# A minibinder against an archaeal RNA methyltransferase

A leucine, set in a loop between a lysine and an asparagine, marked an otherwise largely polar site on archaeal ribosomal RNA large subunit methyltransferase E. A 93-residue minibinder met this site with helices 1, 3 and 4.

Target sequence: MNSDNSHRHKKDEHYKKAKRQGYRARSAYKLLEIQKKFNIFKRAFYILDIGSNPGSWLQVSIEIAEENLEKYNDNHYHRNEYKIMGVDLNHVSPIEGIKILKMDATSTEFKQEISSHFNDKLDLIISDASIKKSGNKFSDHVKQIQLCYKILDLALEFLKLNGNLVLKSFQGPDFQKLYKDFKKAFNYAKSFKPKASKKKSNELFLVGMKKK

Starting binder sequence: SLDDIRVDANQLIKVIKKKKKELDPKTAKTLIKDLKIVKKNLKKENLPKIYKTAKKMLKKIEKEAKKKLTQVKKDIIIVILAMMDTAKELMEQ

The predicted pose of the binder on its target:
């Protein structure tokens, strides 16, 4: 009897192929770890990536959305296609089939772009966005927490019922208040530090599942 | 987990009651009845019955959605599909 699981072997080859495709940045592996632990891309077709530069999370997103088309091929109303948008203050090299905007994700103008592109609520919002560091730790933390709240507000406006949010944050004085407020919006909420994060970094991801 | 199905069922009951003006009254009533059956069978851990009931709910709401699609109908469909997926995954364990 062959003890090797051919189903598991096929799965490992697919995973290895995705890794061999060459992601634009190591941060792709942070998102893959979050997906492995929490399955945030379950039935995700309409996806917004905030802080997209250089595009590695967009690369992960399109790969999983393609898999979702095959896995969830039941042709229910909005799941017969995927739509992916990226946004960043900095330029992101194009990815075929993905709309990428160079603009402030917290602007009213960007909200209009979301509505126009998706014309529907989103399944998943993922954010690797952070502020540009000024060298003043306290000011930077305050700005980062405010950015997190603005992204949370955006997610609460555009996520579908039961939608998911991944939000980059950082440990610090105001983190626990942010996390408490974050937990109010989701049926399940966890903080998570990927192994792919630098050990010295105080970054921490808030993972919200099943938006209320 | 079975808890995921319970959370989804409770969320759907809340949505249907709050938004019933946007649904055919008969459809809303039968969906609530079906969700009570789902919750009853969660206690029994009767996954096949949960799956079958959720599939029946899906057919009912999809028929209404084909006549006129609204955000509340999309929300209901999405959550029903999540329950079906979870039940199927648990049965395959």
């Amino acid at each position: 009897m062959n003890s090797d699981n051919s189903h598991r072997h096929k799965k490992d080859e697919h995973y290895k192929k995705a890794k061999r495709q060459g992601y634009r940045a190591r941060s792709a592996y942070k998102l893959l770890e979050i997906q492995k632990k929490f399955n945030i891309f379950k039935r995700a077709f309409y996806i917004l990536d905030i802080g997209s530069n250089p595009g590695s999370w967009l690369q992960v997103s399109i790969e999983i959305a393609e898999e979702n088309l095959e896995k969830y091929n039941d042709n229910h109303y909005h799941r017969n296609e995927y739509k992916i948008m990226g946004v960043d203050l900095n330029h992101v090299s194009p990815i075929e089939g993905i709309k990428i905007l160079k603009m402030d994700a917290t602007s009213t103008e960007f909200k209009q772009e979301i509505s126009s592109h998706f014309n529907d609520k989103l399944d998943l919002i993922i954010s690797d966005a952070s502020i540009k560091k000024s060298g003043n730790k306290f000011s930077d933390h305050v700005k980062q927490i405010q950015l997190c709240y603005k992204i949370l507000d955006l997610a609460l406006e555009f996520l579908k019922l039961n939608g998911n949010l991944v939000l980059k944050s950082f440990q610090g004085p105001d983190f626990q208040k942010l996390y408490k407020d974050f937990k109010k919006a989701f049926n399940y909420a966890k903080s998570f530090k990927p192994k792919a994060s630098k050990k010295k970094s105080n970054e921490l991801f808030l993972v919200g599942m099943k938006k209320k | 987990s079975l808890d995921d199905i319970r959370v989804d069922a409770n969320q759907l009951i809340k949505v249907i009651k709050k938004k019933k003006k946007e649904l055919d009254p008969k459809t809303a009533k039968t969906l609530i009845k079906d969700l009570k059956i789902v919750k009853k069978n969660l206690k029994k851990e009767n996954l096949p019955k949960i799956y079958k009931t959720a599939k029946k709910m899906l057919k009912k709401i999809e028929k209404e959605a084909k006549k006129k699609l609204t955000q509340v109908k999309k929300d209901i469909i999405i959550v029903i599909l999540a329950m079906m997926d979870t039940a199927k995954e648990l049965m395959e364990q």

All structures were modelled, and every verdict on binding was a prediction drawn from the modelled interface, not a measurement. Each mutant was built from the best design so far and compared with it, and its mutations were carried forward only if it ranked higher.

## Helices 3 and 4 against the target loops

The first mutation, p.Glu62Asp, shortened a helix 3 glutamate that lay against target His76 and hydrogen-bonded to it. The mutant ranked lower. Aspartate only grazed the histidine, suggesting that reach mattered in this background.

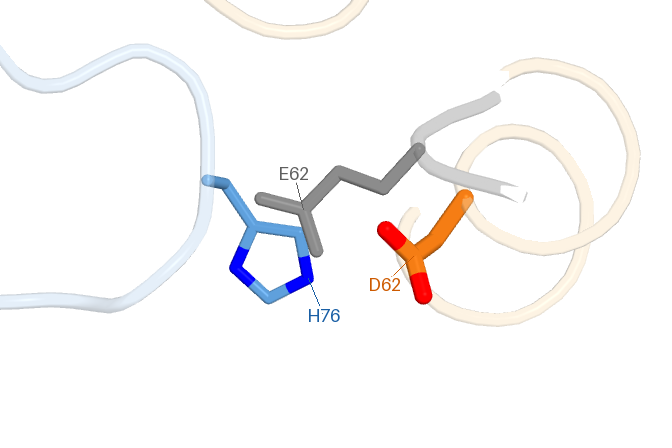
The p.Glu62Asp mutation beside target His76, with the old side chain gray, the new one orange and the target residue blue. Here and below, any dashes link polar atoms that lie close in one sampled model; some don't hold up in repeat predictions, and the text doesn't count them.

On helix 4, p.Asp85Asn neutralized an aspartate that touched target Lys42 and formed a salt bridge with Arg43. The calculation strongly disfavored it. No reliable pose emerged, but since asparagine is similar in size, the lost charge was the likely cause.

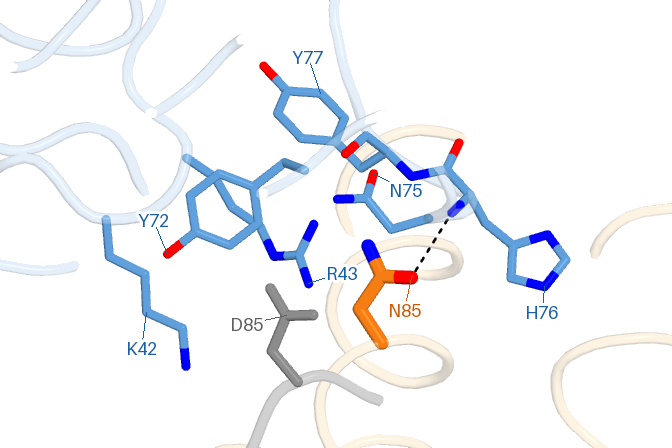
Mutation p.Asp85Asn, with target Lys42, Arg43 and Tyr72.

Next, p.Glu62Asp was paired with p.Ile78Tyr, replacing residues that touched target His76 and Lys160, respectively. The pair ranked higher and was kept. Binder Tyr78 packed against target Tyr77 and His78, hydrogen-bonding to the former's backbone and to the latter. Because p.Glu62Asp alone had ranked lower, the gain probably came from the tyrosine's polar contacts with this loop.

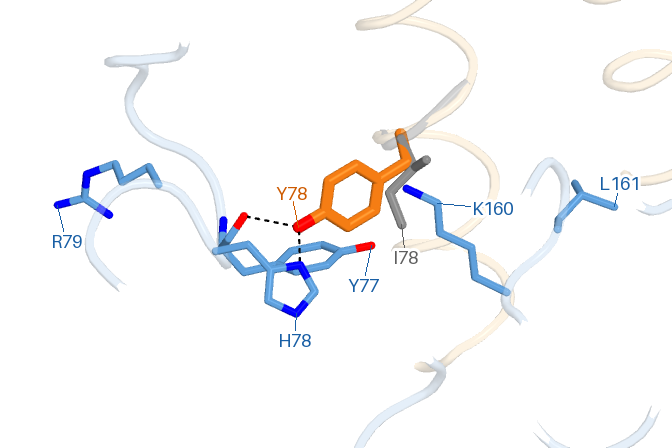
Mutation p.Ile78Tyr, with target Tyr77, His78, Arg79 and Lys160.

Another mutant combined p.Asp75Met, at a contact with target Leu161, and p.Leu81Arg, at a contact with target Arg43 and His76. It ranked far lower. The binder adopted a different pose, with Met75 against target Phe138, His141 and Pro173, and Arg81 lacking a stable partner. Either mutation could have been responsible.

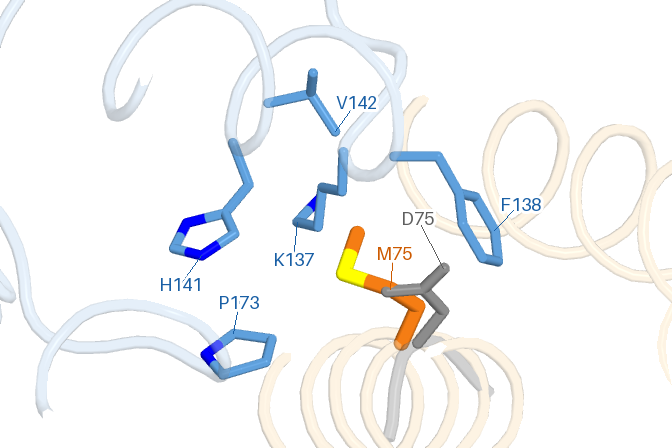
Mutation p.Asp75Met near target Phe138, His141 and Pro173, with the old binder laid onto the new pose.

The mutations p.Gln71Arg and p.Tyr78Val replaced a glutamine resting on target Lys121 and the tyrosine bonded to target Tyr77 and His78. Together they were predicted to weaken binding. Binder Arg71 gained a salt bridge with target Asp120, while Val78 touched target Tyr77 and Lys160 without hydrogen bonds. Losing those bonds may have outweighed the new bridge.

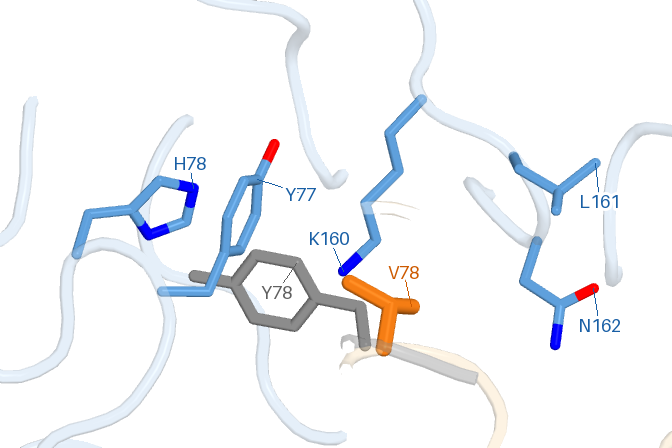
Mutation p.Tyr78Val, with target Tyr77, His78 and Lys160.

## Helix 1 and the ends of helix 4

In one mutant, p.Val7Phe enlarged a helix 1 residue lying on target Asn187 and Tyr188, and p.Glu89Lys reversed a charge paired with target Lys42. The combination was strongly disfavored. Binder Phe7 touched target Asn187, Lys210 and Lys212, Lys89 had no lasting contact, and binder Asp3 lost its hydrogen bond to target Tyr188. Crowding and charge repulsion were both plausible but could not be separated.

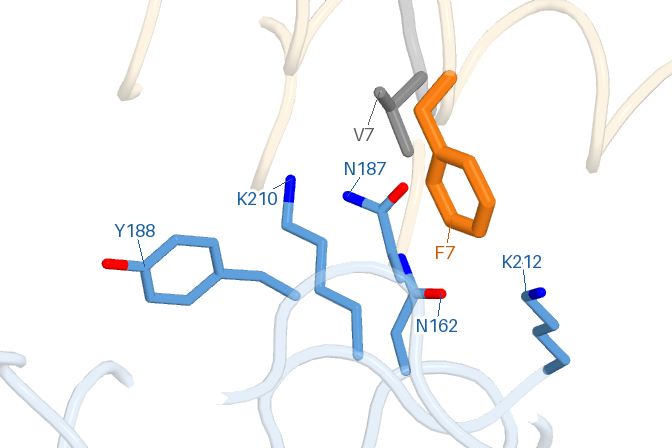
Mutation p.Val7Phe, with target Asn187, Tyr188, Lys210 and Lys212.

Near the start of helix 1, p.Asp3Trp replaced an aspartate hydrogen-bonded to target Tyr188. The ranking hardly moved, so aspartate stayed. Tryptophan lay against the tyrosine, perhaps compensating for the hydrogen bonds lost from binder positions 3 and 4.

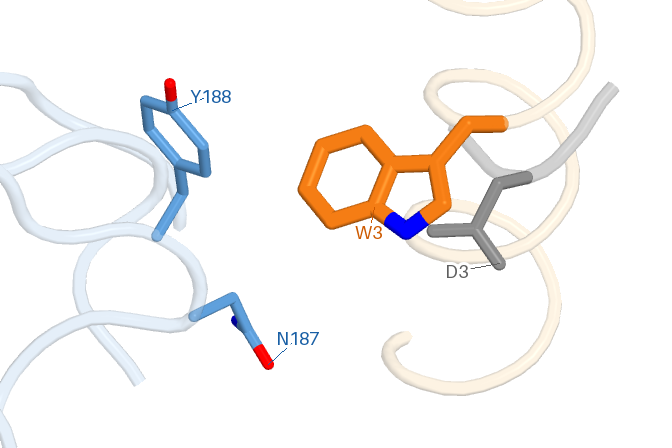
Mutation p.Asp3Trp beside target Asn187 and Tyr188.

Made alone, p.Gln71Arg again replaced the glutamine on target Lys121. The calculation favored it, and it entered the best design so far. Arginine preserved that contact and bridged to target Asp120, the probable source of the gain, while binder Tyr78 acquired a hydrogen bond to target Arg79. This implicated valine in the earlier double mutant's decline.

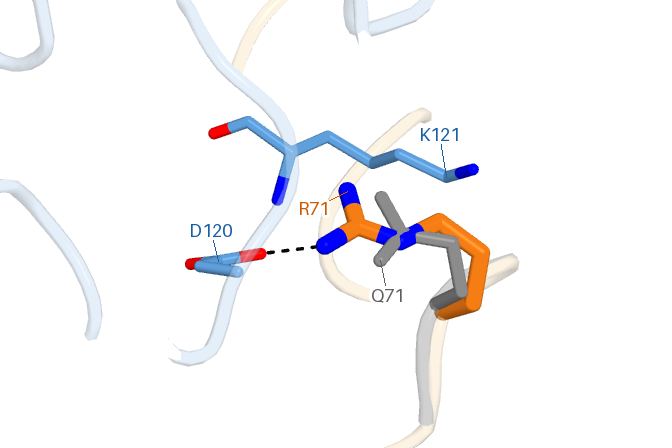
Mutation p.Gln71Arg beside target Asp120 and Lys121.

## Helix 4 at the basic patch

The pair p.Asp85Arg and p.Glu89Asp altered residues that formed salt bridges with target Arg43 and Lys42, respectively. Predicted binding fell sharply, and the binder could not be placed with confidence. Repulsion of arginine by this basic patch would agree with the p.Asp85Asn result, although the shorter acid at position 89 may have contributed.

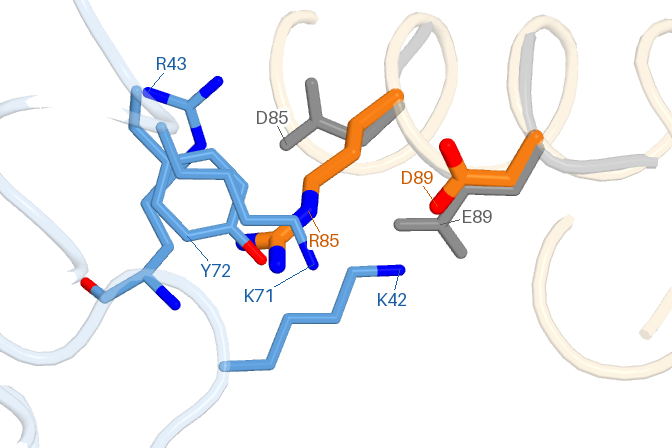
The p.Asp85Arg and p.Glu89Asp mutant laid onto the earlier design's pose, near target Lys42 and Arg43.

With p.Ala82Asp, an acid replaced an alanine that scarcely reached target Lys42. This mutant ranked higher and was carried forward. The aspartate hydrogen-bonded to target Asn162, and its charge probably suited the basic surroundings.

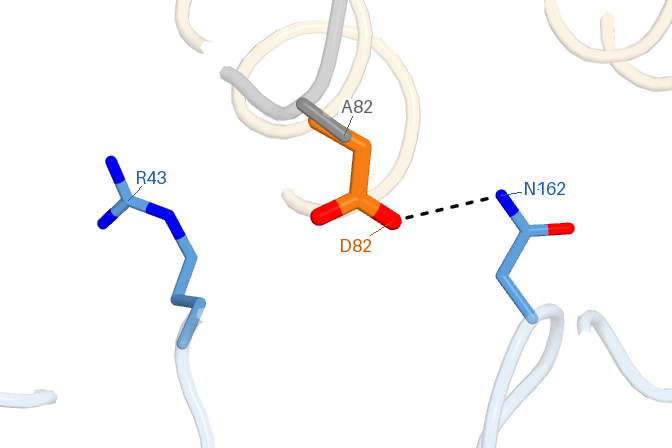
Mutation p.Ala82Asp, with target Arg43 and Asn162.

The neighboring mutation p.Leu81Gln replaced a leucine lying against target Arg43 and Tyr77. The calculation was essentially indifferent, and leucine remained. Glutamine still touched Arg43 while binder Leu69 met target Tyr77, which may have offset the lost packing.

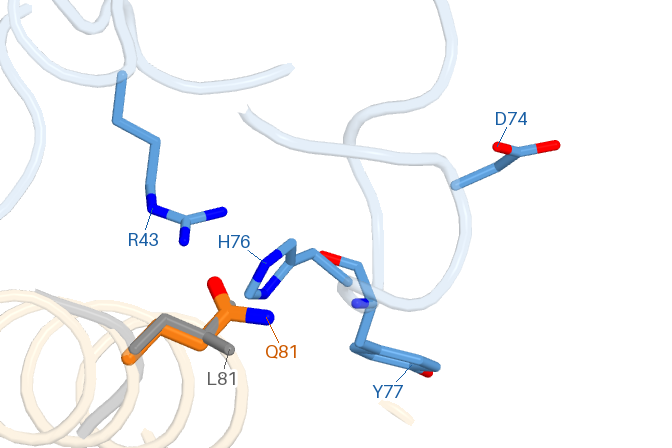
Mutation p.Leu81Gln, with target Arg43, His76 and Tyr77.

## Around target Leu161 and His76

On helix 1, p.Gln11Trp replaced a glutamine that touched target Leu161 and hydrogen-bonded to the backbone of Lys211. It was predicted to weaken binding greatly. Tryptophan contacted target Leu161 and Lys212, but the backbone bond disappeared and binder Val15 left Leu161. The large ring probably fitted poorly where a slender amide had served.

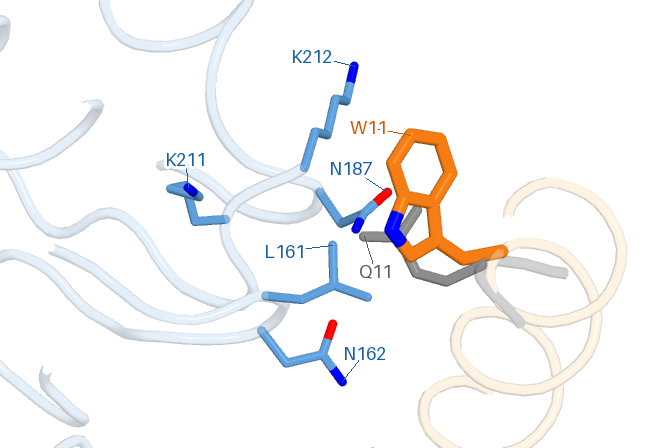
Mutation p.Gln11Trp, with target Leu161, Lys211 and Lys212.

The reversion p.Asp62Glu lengthened an aspartate that now rested on target His76 and Tyr77. It ranked about level and was not adopted. The hydrogen bond to His76 returned, and binder Leu69 replaced Leu81 against target Tyr77. The value of that bond apparently depended on the surrounding sequence.

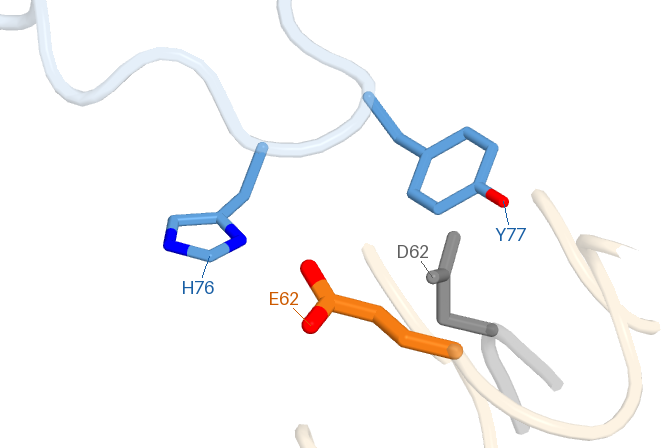
Mutation p.Asp62Glu beside target His76 and Tyr77.

The same reversion was then combined with p.Asp82His, which replaced the aspartate bonded to target Asn162. This mutant was disfavored. Binder Glu62 again bonded to target His76, while His82 lay against target Lys42 without the Asn162 bond. Since the reversion alone had been neutral, losing the carboxylate at position 82 was the likely cost.

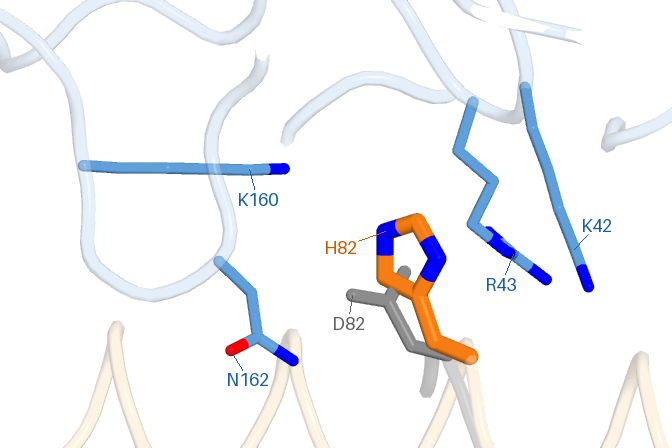
Mutation p.Asp82His, with target Lys42, Arg43 and Asn162.

## The amino-terminal half of helix 4

The mutation p.Arg71Pro replaced the arginine that bridged to target Asp120 and touched Lys121. The mutant ranked lower. Proline made no persistent contact with the target, so the missing salt bridge was a likely reason, possibly compounded by strain in the helix.

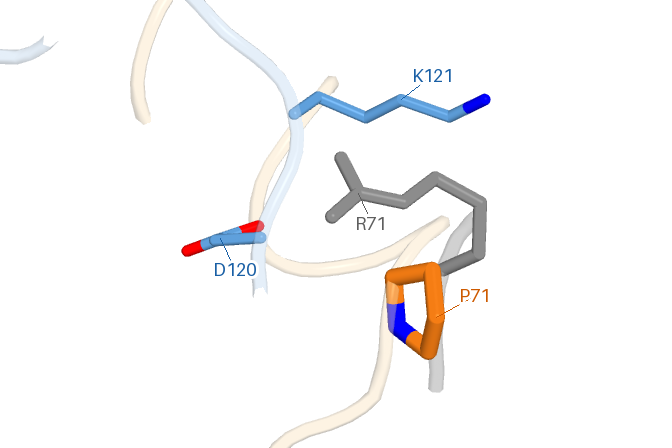
Mutation p.Arg71Pro, with target Asp120 and Lys121.

One turn along, p.Asp75Met was made alone, replacing the aspartate against target Leu161. The calculation strongly disfavored it and gave no dependable pose. Methionine might seem a natural partner for leucine, and the contacts did not explain the result. The acid may have complemented the site's overall positive charge.

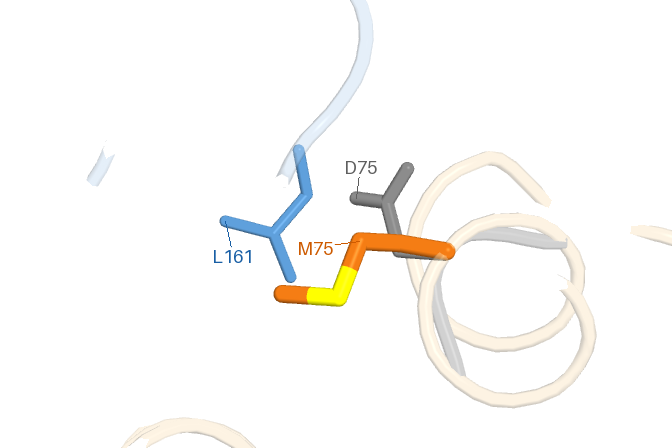
The p.Asp75Met mutant laid onto the earlier design's pose, beside target Leu161.

In p.Tyr78Asp, a small acid replaced the ring resting on target Arg79. Predicted binding was little changed, and tyrosine was retained. Aspartate hydrogen-bonded to target Tyr77 and formed salt bridges with Arg79 and Lys160, but lay near target Asp123. That repulsion and the loss of the ring may have cancelled the gains.

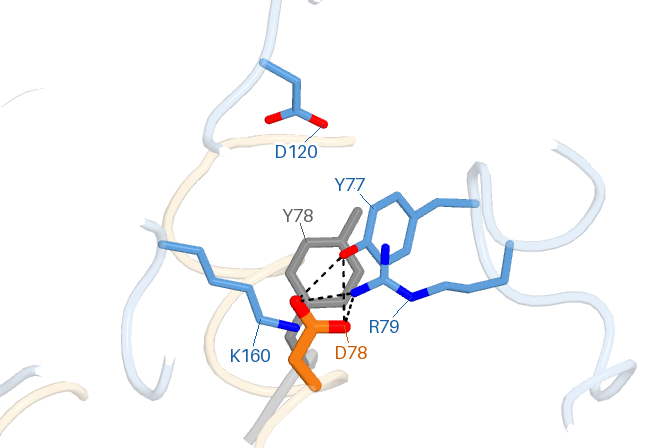
Mutation p.Tyr78Asp, with target Tyr77, Arg79 and Lys160.

## The interface as a whole

The best design overall carried p.Glu62Asp, p.Gln71Arg, p.Ile78Tyr and p.Ala82Asp. It ranked far above the starting design, and its interface was predicted with confidence.

Final binder sequence: SLDDIRVDANQLIKVIKKKKKELDPKTAKTLIKDLKIVKKNLKKENLPKIYKTAKKMLKKIDKEAKKKLTRVKKDIIYVILDMMDTAKELMEQ

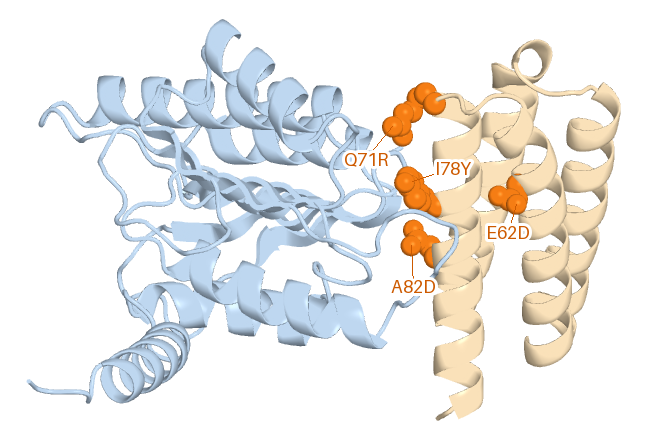
The final complex, with the target pale blue, the binder pale orange and side chains that differ from the start as orange spheres.

The predictions favored a helix 4 that matched the target's charges and polar groups: aspartate at binder position 85 facing target Arg43, aspartate at 82 bonding to Asn162, aspartate at 75 beside Leu161, and arginine at 71 reaching Asp120. At binder position 78, they preferred a side chain capable of hydrogen bonding, tyrosine or aspartate, to isoleucine or valine. On helix 1, they favored glutamine over tryptophan at position 11. Binder Asp8 also engaged target Asn162 and Lys210, although it was never varied.

Binder positions 3 and 81 tolerated tryptophan and glutamine, respectively, and position 62 accepted either acid in the final background. The calculations argued against neutralizing position 85 and against methionine at 75, proline at 71 or histidine at 82. Phenylalanine at 7, arginine at 81 or 85, and lysine or aspartate at 89 appeared only in strongly disfavored pairs, so their individual costs remained uncertain.